The starting design was a 118-residue nanobody, modelled against a putative addiction module antidote protein from Duganella lactea, and it met a largely helical surface with its CDR loops and one face of its framework. All structures and binding effects here were computed, and none was measured at the bench. Numbering runs sequentially along each chain, with no antibody scheme applied.

Target sequence: MPDYHPYDFAAALVDAASIKTFLSEALQPGDMRYFSAALTIVGRSKGITELAVKTALPHEQIAAALTAPDNLRSATTCAILQAIGLQLHPSSAS

Starting nanobody: QVQLVESGGGLVQAGGSLRLSCAASGSTFKDMPVGWYRQAPGKERELVAAIFGLSGNTYYADSVKGRFTISRDNAKNTVYLQMNSLKPEDTAVYYCAAEELRYFTSYWGQGTQVTVSS

Modelled complex:
Amino acid sequence: MPDYHPYDFAAALVDAASIKTFLSEALQPGDMRYFSAALTIVGRSKGITELAVKTALPHEQIAAALTAPDNLRSATTCAILQAIGLQLHPSSAS
Amino acid sequence: QVQLVESGGGLVQAGGSLRLSCAASGSTFKDMPVGWYRQAPGKERELVAAIFGLSGNTYYADSVKGRFTISRDNAKNTVYLQMNSLKPEDTAVYYCAAEELRYFTSYWGQGTQVTVSS
């Protein structure tokens, strides 16, 4: 199944570095619905091929997890964020 | 809601330059990812250039690298596409789009025609 659309901003997310930049920016507002939407865009990108290598997970599993409605709760999403150096903490005192 | 207005298209000879503008109103454009897309007759719309939110990182399709430059002026709430060394194959309708992630949607301009004659 084609997961990429040439007219979609996901086309700009070509590697792990561009994905990290995009998600780091999407995390800054502190709105987790906003971040969840950003994960959906990443899930349609060509850059998840590099993430599949980093995590040893199948490309299709990553794409499915990131585009799912509950993507913030997925263990696969957690693994992806860890691999690029981002971490979600639902209740951190700091 | 973000409203996008495009300008700067036109007819230009090969080797010439144009600067497209995409001005936003109604909400902040500042932190939104923005892309310039083009669609030639009988072809699918393609992403040509993009600028990320706060980082200012950019993306360019291989066909335009070194010739096109995307930039953002947050004070004017505007994104630009400087197109240099234009070729006939750059002829297309050019669209800007901003990603509104909170509503899972994109805001699109009306499109502006760029025609490059040989």

The binder's Pro33, Ala50, Phe52 and Glu99 gathered around the target's Phe9, while framework residues Tyr37, Leu47 and Trp108 covered the stretch from target Tyr7 to Ala12. CDR2 hydrogen bonded to the target's Thr21 and Glu25, and CDR3 lay along the helix carrying target Tyr34, Ala37, Ala38 and Ile41. Each variant was compared with the parent sequence, meaning the best design up to that point.

Arg102Ser, in CDR3, gave a poorer predicted binder. The arginine had rested against the target's Tyr34, and the serine variant could not be placed with confidence. Serine may simply have been too short to cover that ring.

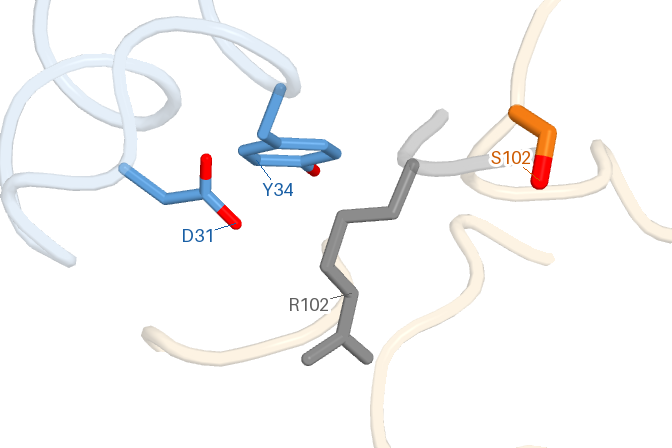
Arg102Ser near target Asp31 and Tyr34, with the old side chain in gray, the new one in orange and target residues in blue. Only one of the repeated predictions is pictured each time, with dashes for its possible hydrogen bonds; some don't hold up in repeat predictions, and the text doesn't count them.

With Pro33Ile, in CDR1, predicted affinity fell. Proline had touched the target's Phe9 and Phe22, and no reliable arrangement emerged with isoleucine. Both residues are nonpolar, so proline's compact shape or its restraint on the backbone may have mattered.

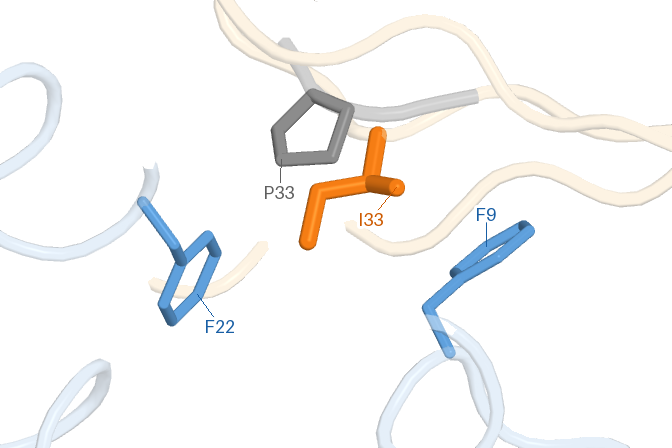
Pro33Ile beside target Phe9 and Phe22.

Glu99Asn, in CDR3, scored below the parent sequence. The glutamate had packed against target Phe9 while sitting near the like charge of target Asp8. Removing that charge might have relieved repulsion, but the shorter asparagine left the binding mode uncertain, perhaps because it offered Phe9 less surface.

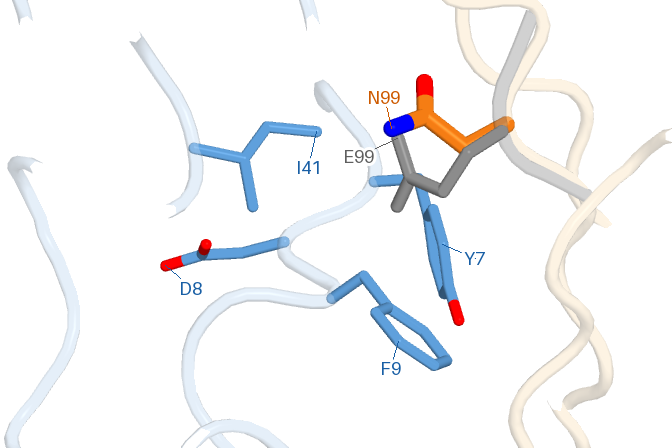
Glu99Asn with target Tyr7, Asp8, Phe9 and Ile41.

Arg102Lys was expected to reduce affinity. Lysine kept the positive charge but yielded no dependable model of the complex. Charge alone was apparently insufficient beside target Tyr34, where arginine's flat guanidinium group may have been a better partner.

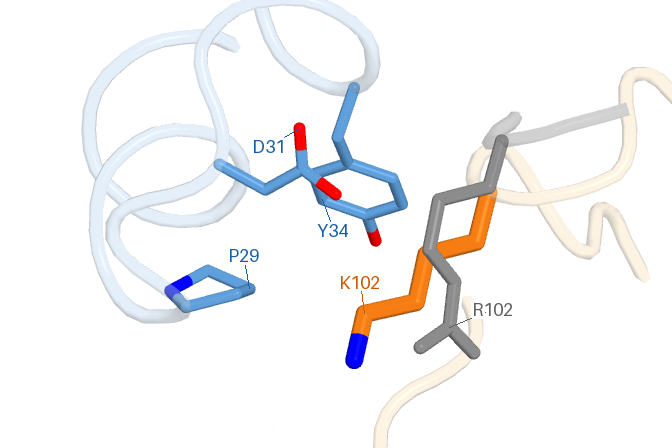
Arg102Lys near target Pro29, Asp31 and Tyr34.

Leu101Met, also in CDR3, left predicted affinity about level. Methionine kept leucine's contacts with target Tyr34, Ala38 and Ile41 and reached Phe22 and Ala37 too, while the backbone of binder Asp31 gained a hydrogen bond to target Tyr34. The extra contacts brought no clear benefit, and leucine stayed.

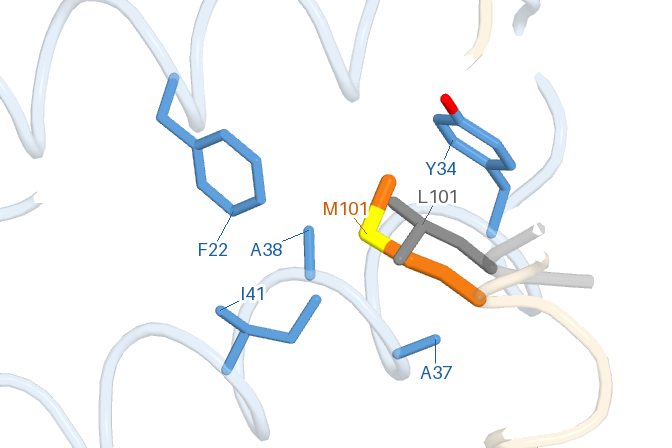
Leu101Met among target Phe22, Tyr34, Ala37, Ala38 and Ile41.

Asn57Arg, in CDR2, produced a better predicted binder and was carried forward. Asparagine had leaned on target Thr21 and hydrogen bonded to it. Arginine gave up that bond but still lay against Thr21, added Ser18 and formed a salt bridge with the target's Asp15. Its length and positive charge plausibly suited this acidic edge of the site.

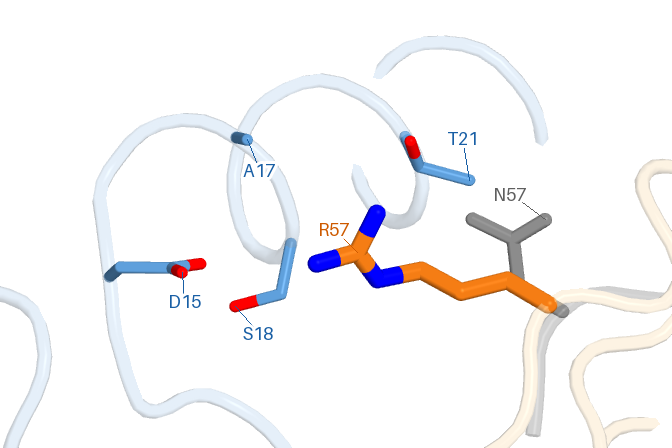
Asn57Arg with target Asp15, Ala17, Ser18 and Thr21.

Pro33Ile, made on the parent sequence that now held Arg57, lowered predicted affinity. Proline had been touching target Phe9 in that model, and the isoleucine variant again had no trustworthy placement.

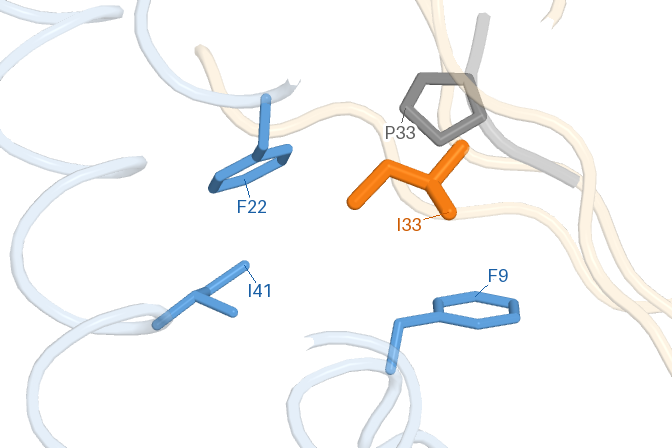
Pro33Ile near target Phe9, Phe22 and Ile41.

Leu54Ser, in CDR2, was expected to enhance affinity, and it joined Arg57 in the parent sequence. Leucine had lain against the target's Glu25 and Gln28, with a backbone hydrogen bond to Glu25. Serine traded these for a hydrogen bond to Gln28, and the binder's neighboring Ser55 settled against Glu25. A small hydroxyl side chain probably matched this polar patch better than a greasy one.

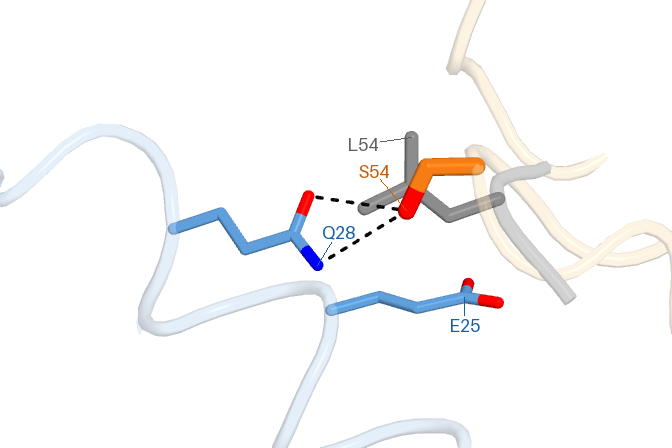
Leu54Ser beside target Glu25 and Gln28.

Ser106Met, in CDR3, scored far below the parent sequence. Serine had touched the target's Tyr4, whereas methionine lay against Asp8. Binder Glu99 picked up target Ile41, but binder Pro33 lost target Phe22 and the bond from binder Ser54 to target Gln28 disappeared. The larger side chain seemed to disturb the fit well beyond its own position.

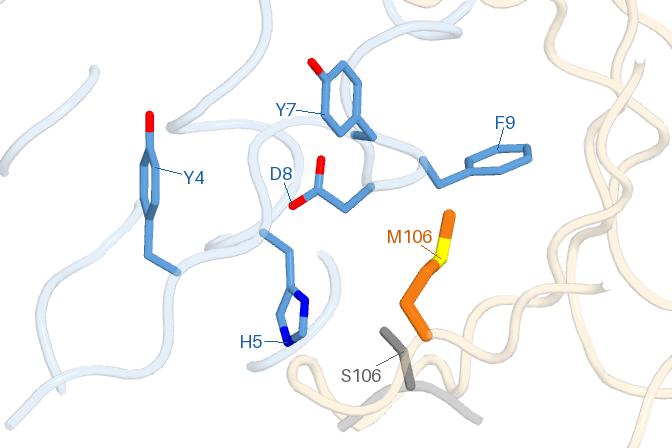
Ser106Met with target Tyr4, His5, Tyr7, Asp8 and Phe9.

When Pro33Ile was combined with the inherited Ser54 and Arg57, predicted affinity fell sharply. Proline had contacted both Phe9 and Phe22 of the target, while the model with isoleucine was too uncertain to show what replaced those contacts.

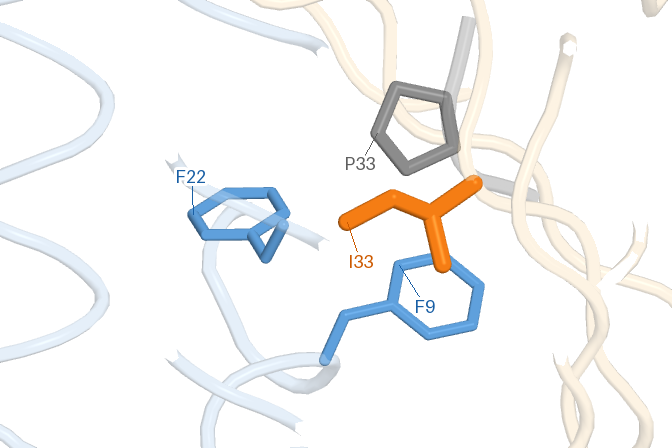
Pro33Ile next to target Phe9 and Phe22.

Tyr59Ile, in CDR2, was a much poorer predicted binder. The tyrosine had covered target Ala12 and Val14, but isoleucine only grazed Ala12 and Ser18. Those small nonpolar residues likely needed the reach and broad face of a ring.

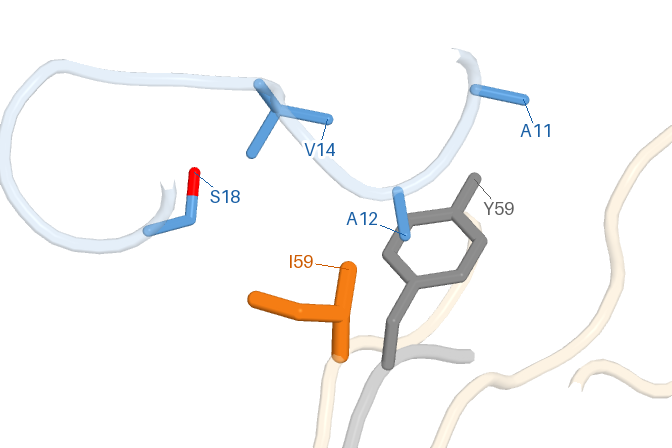
Tyr59Ile near target Ala11, Ala12, Val14 and Ser18.

Arg102Phe scored below the parent sequence. Phenylalanine preserved the contact with target Tyr34 and added one with target Asp31. A nonpolar ring may have been a poor neighbor for that carboxylate. With the serine and lysine results, this suggested that arginine's combination of charge, length and flat shape counted.

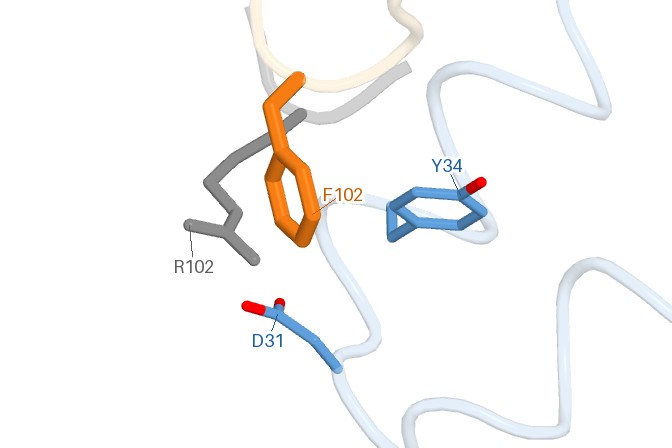
Arg102Phe beside target Asp31 and Tyr34.

With Phe104Arg, in CDR3, predicted affinity rose, and the change was kept. Phenylalanine had sat on the target's Ala37 and Thr40. Arginine let go of Thr40, stayed on Ala37 and hydrogen bonded to target Ser36. This part of the helix appeared to suit a side chain with a nonpolar stem and a polar tip.

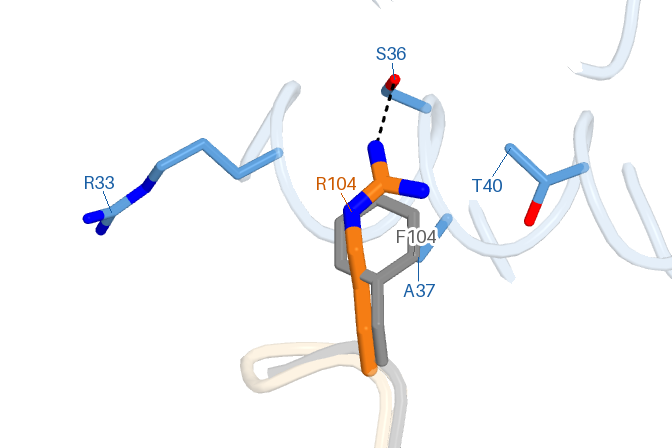
Phe104Arg with target Arg33, Ser36, Ala37 and Thr40.

Pro33Ile, on the parent sequence that now included Arg104, was expected to reduce affinity greatly. Isoleucine touched target Phe9 and Phe22 as proline had, but the nanobody shifted. Binder Phe52 left target Leu13 and Ser18 for Ala12, and binder Arg45 lost target Tyr7. New contacts from binder Leu47 to target Phe9 and binder Arg57 to target Glu25 did not compensate. Proline may have helped set how the whole binder was seated.

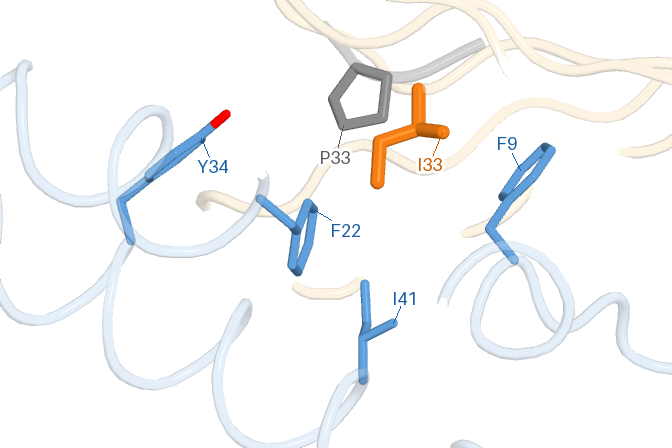
Pro33Ile among target Phe9, Phe22, Tyr34 and Ile41.

Phe52Tyr, in CDR2, gave a poorer predicted binder. Phenylalanine had nestled among the target's Phe9, Leu13, Ser18, Thr21, Phe22 and Glu25. Tyrosine hydrogen bonded to the backbone of target Ala12 but lost Ser18 and Glu25. The backbone bond to target Glu25 passed from binder Gly53 to Ser54, while binder Arg57 and Leu101 lost target Ser18 and Ile41, respectively. Accommodating the hydroxyl seemingly cost more than its bond returned.

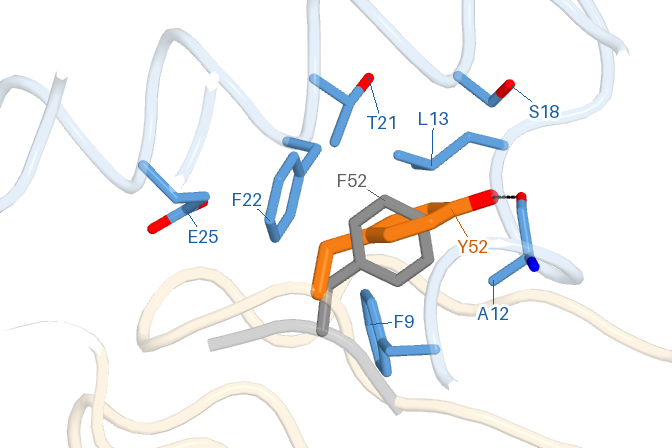
Phe52Tyr with target Phe9, Ala12, Leu13, Ser18, Thr21, Phe22 and Glu25.

Ser106Met, repeated with Arg104 present, caused a steep fall in predicted affinity. Serine had no consistent partner here, and methionine pressed against target Tyr7 and Asp8. Despite some new packing elsewhere, the binder's Pro33 and Ser54 again lost target Phe22 and Gln28, respectively, and binder Phe52 lost target Ser18. The serine was perhaps useful because it left room.

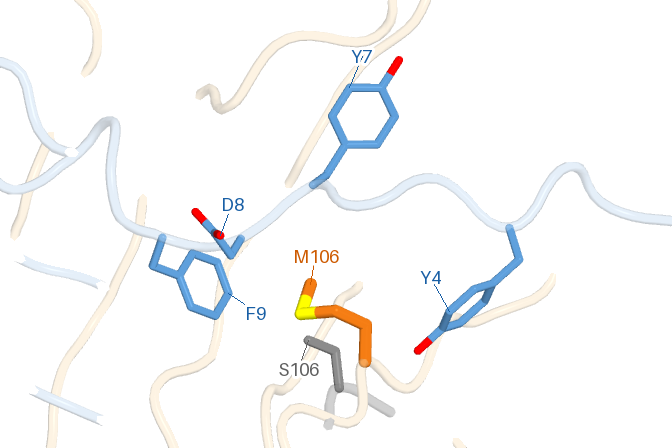
Ser106Met near target Tyr4, Tyr7, Asp8 and Phe9.

Gly53Leu, in CDR2, scored below the parent sequence. Leucine retained glycine's backbone hydrogen bond to target Glu25 and added packing against Glu25, Ala26 and Tyr34, and binder Asp31 gained a backbone bond to target Tyr34. However, binder Ser54 lost its bond to target Gln28 and binder Arg45 came off target Tyr7. The added bulk may have nudged the loop out of place.

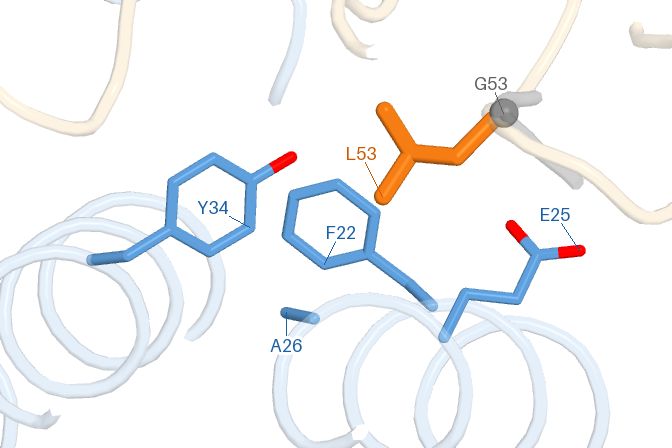
Gly53Leu beside target Phe22, Glu25, Ala26 and Tyr34.

Phe52Leu was expected to reduce affinity. Leucine still reached target Phe9, Leu13 and Ser18, but no longer Thr21, Phe22 or Glu25. Binder Ser54 took over from Gly53 in bonding to target Glu25, and the framework's Tyr37 and Arg45 lost target Tyr7. Leucine was probably too small to fill the pocket.

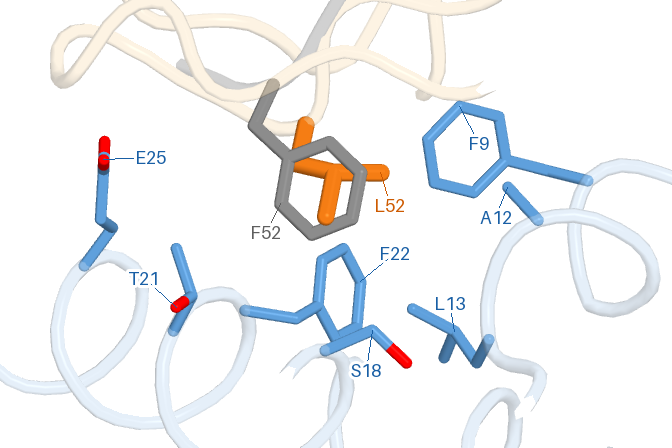
Phe52Leu among target Phe9, Leu13, Ser18, Thr21, Phe22 and Glu25.

Phe52Arg was a far poorer predicted binder, with no convincing placement on the target. It put a charge where phenylalanine had met the target's nonpolar Phe9, Leu13 and Phe22, which would likely be costly to bury. Together with tyrosine and leucine, it pointed to a pocket selective for both size and chemistry.

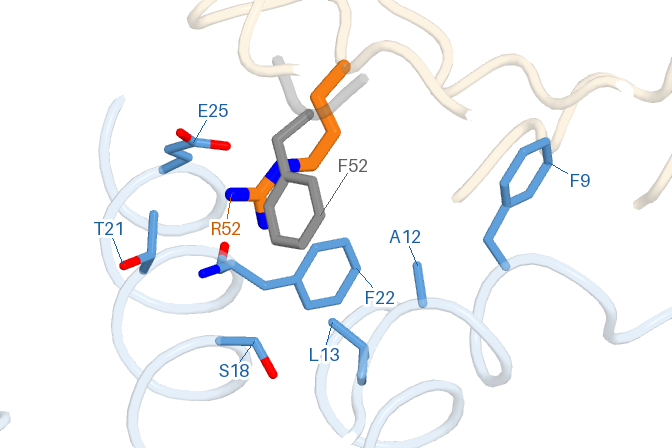
Phe52Arg with target Phe9, Leu13, Ser18, Thr21, Phe22 and Glu25.

The best design overall was Leu54Ser+Asn57Arg+Phe104Arg, a far better predicted binder than the starting nanobody, although its interface was modelled with only moderate confidence. Its Arg57 still lay against target Ser18 and Thr21, but the salt bridge to Asp15 was absent from this model, so that pairing remained uncertain.

Final nanobody: QVQLVESGGGLVQAGGSLRLSCAASGSTFKDMPVGWYRQAPGKERELVAAIFGSSGRTYYADSVKGRFTISRDNAKNTVYLQMNSLKPEDTAVYYCAAEELRYRTSYWGQGTQVTVSS

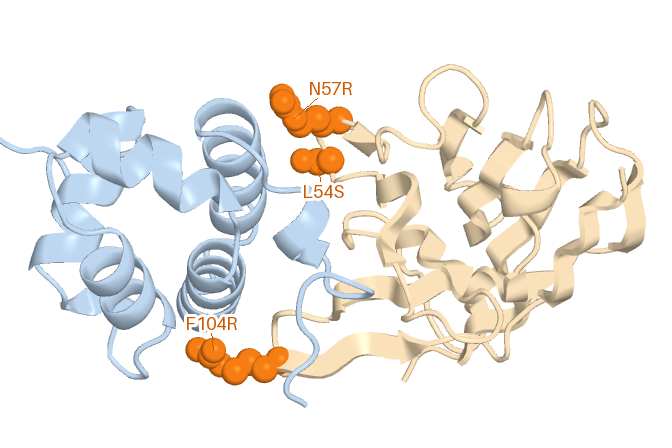
The whole final complex, with the target in pale blue, the binder in pale orange and the side chains that differ from the start as orange spheres.

For this target, the predictions favored a closely fitted nonpolar center around its Phe9, Leu13 and Phe22, supplied by a compact proline at binder position 33 and a plain phenyl ring at 52. Around that, they favored the binder's Tyr59 over target Ala12 and Val14, Glu99 against target Phe9, leucine or methionine at 101 along the helix, and Arg102 on target Tyr34. The framework's Tyr37, Arg45, Leu47 and Trp108 covered target Tyr7 through Ala12, though they were never varied.

At the edges, the predictions preferred polar side chains: a small hydroxyl at binder position 54 for target Gln28, and long arginines at 57 beside target Ser18 and Thr21 and at 104 beside target Ser36 and Ala37. The binder's Gly53 and Ser55 held target Glu25 through hydrogen bonds. The changes to avoid were added bulk at binder positions 33, 53 and 106, a hydroxyl, charge or smaller side chain at 52, loss of the ring at 59, and even conservative-looking swaps at 99 and 102. Extra contacts at one position were of little predicted value when they came with losses elsewhere in the interface.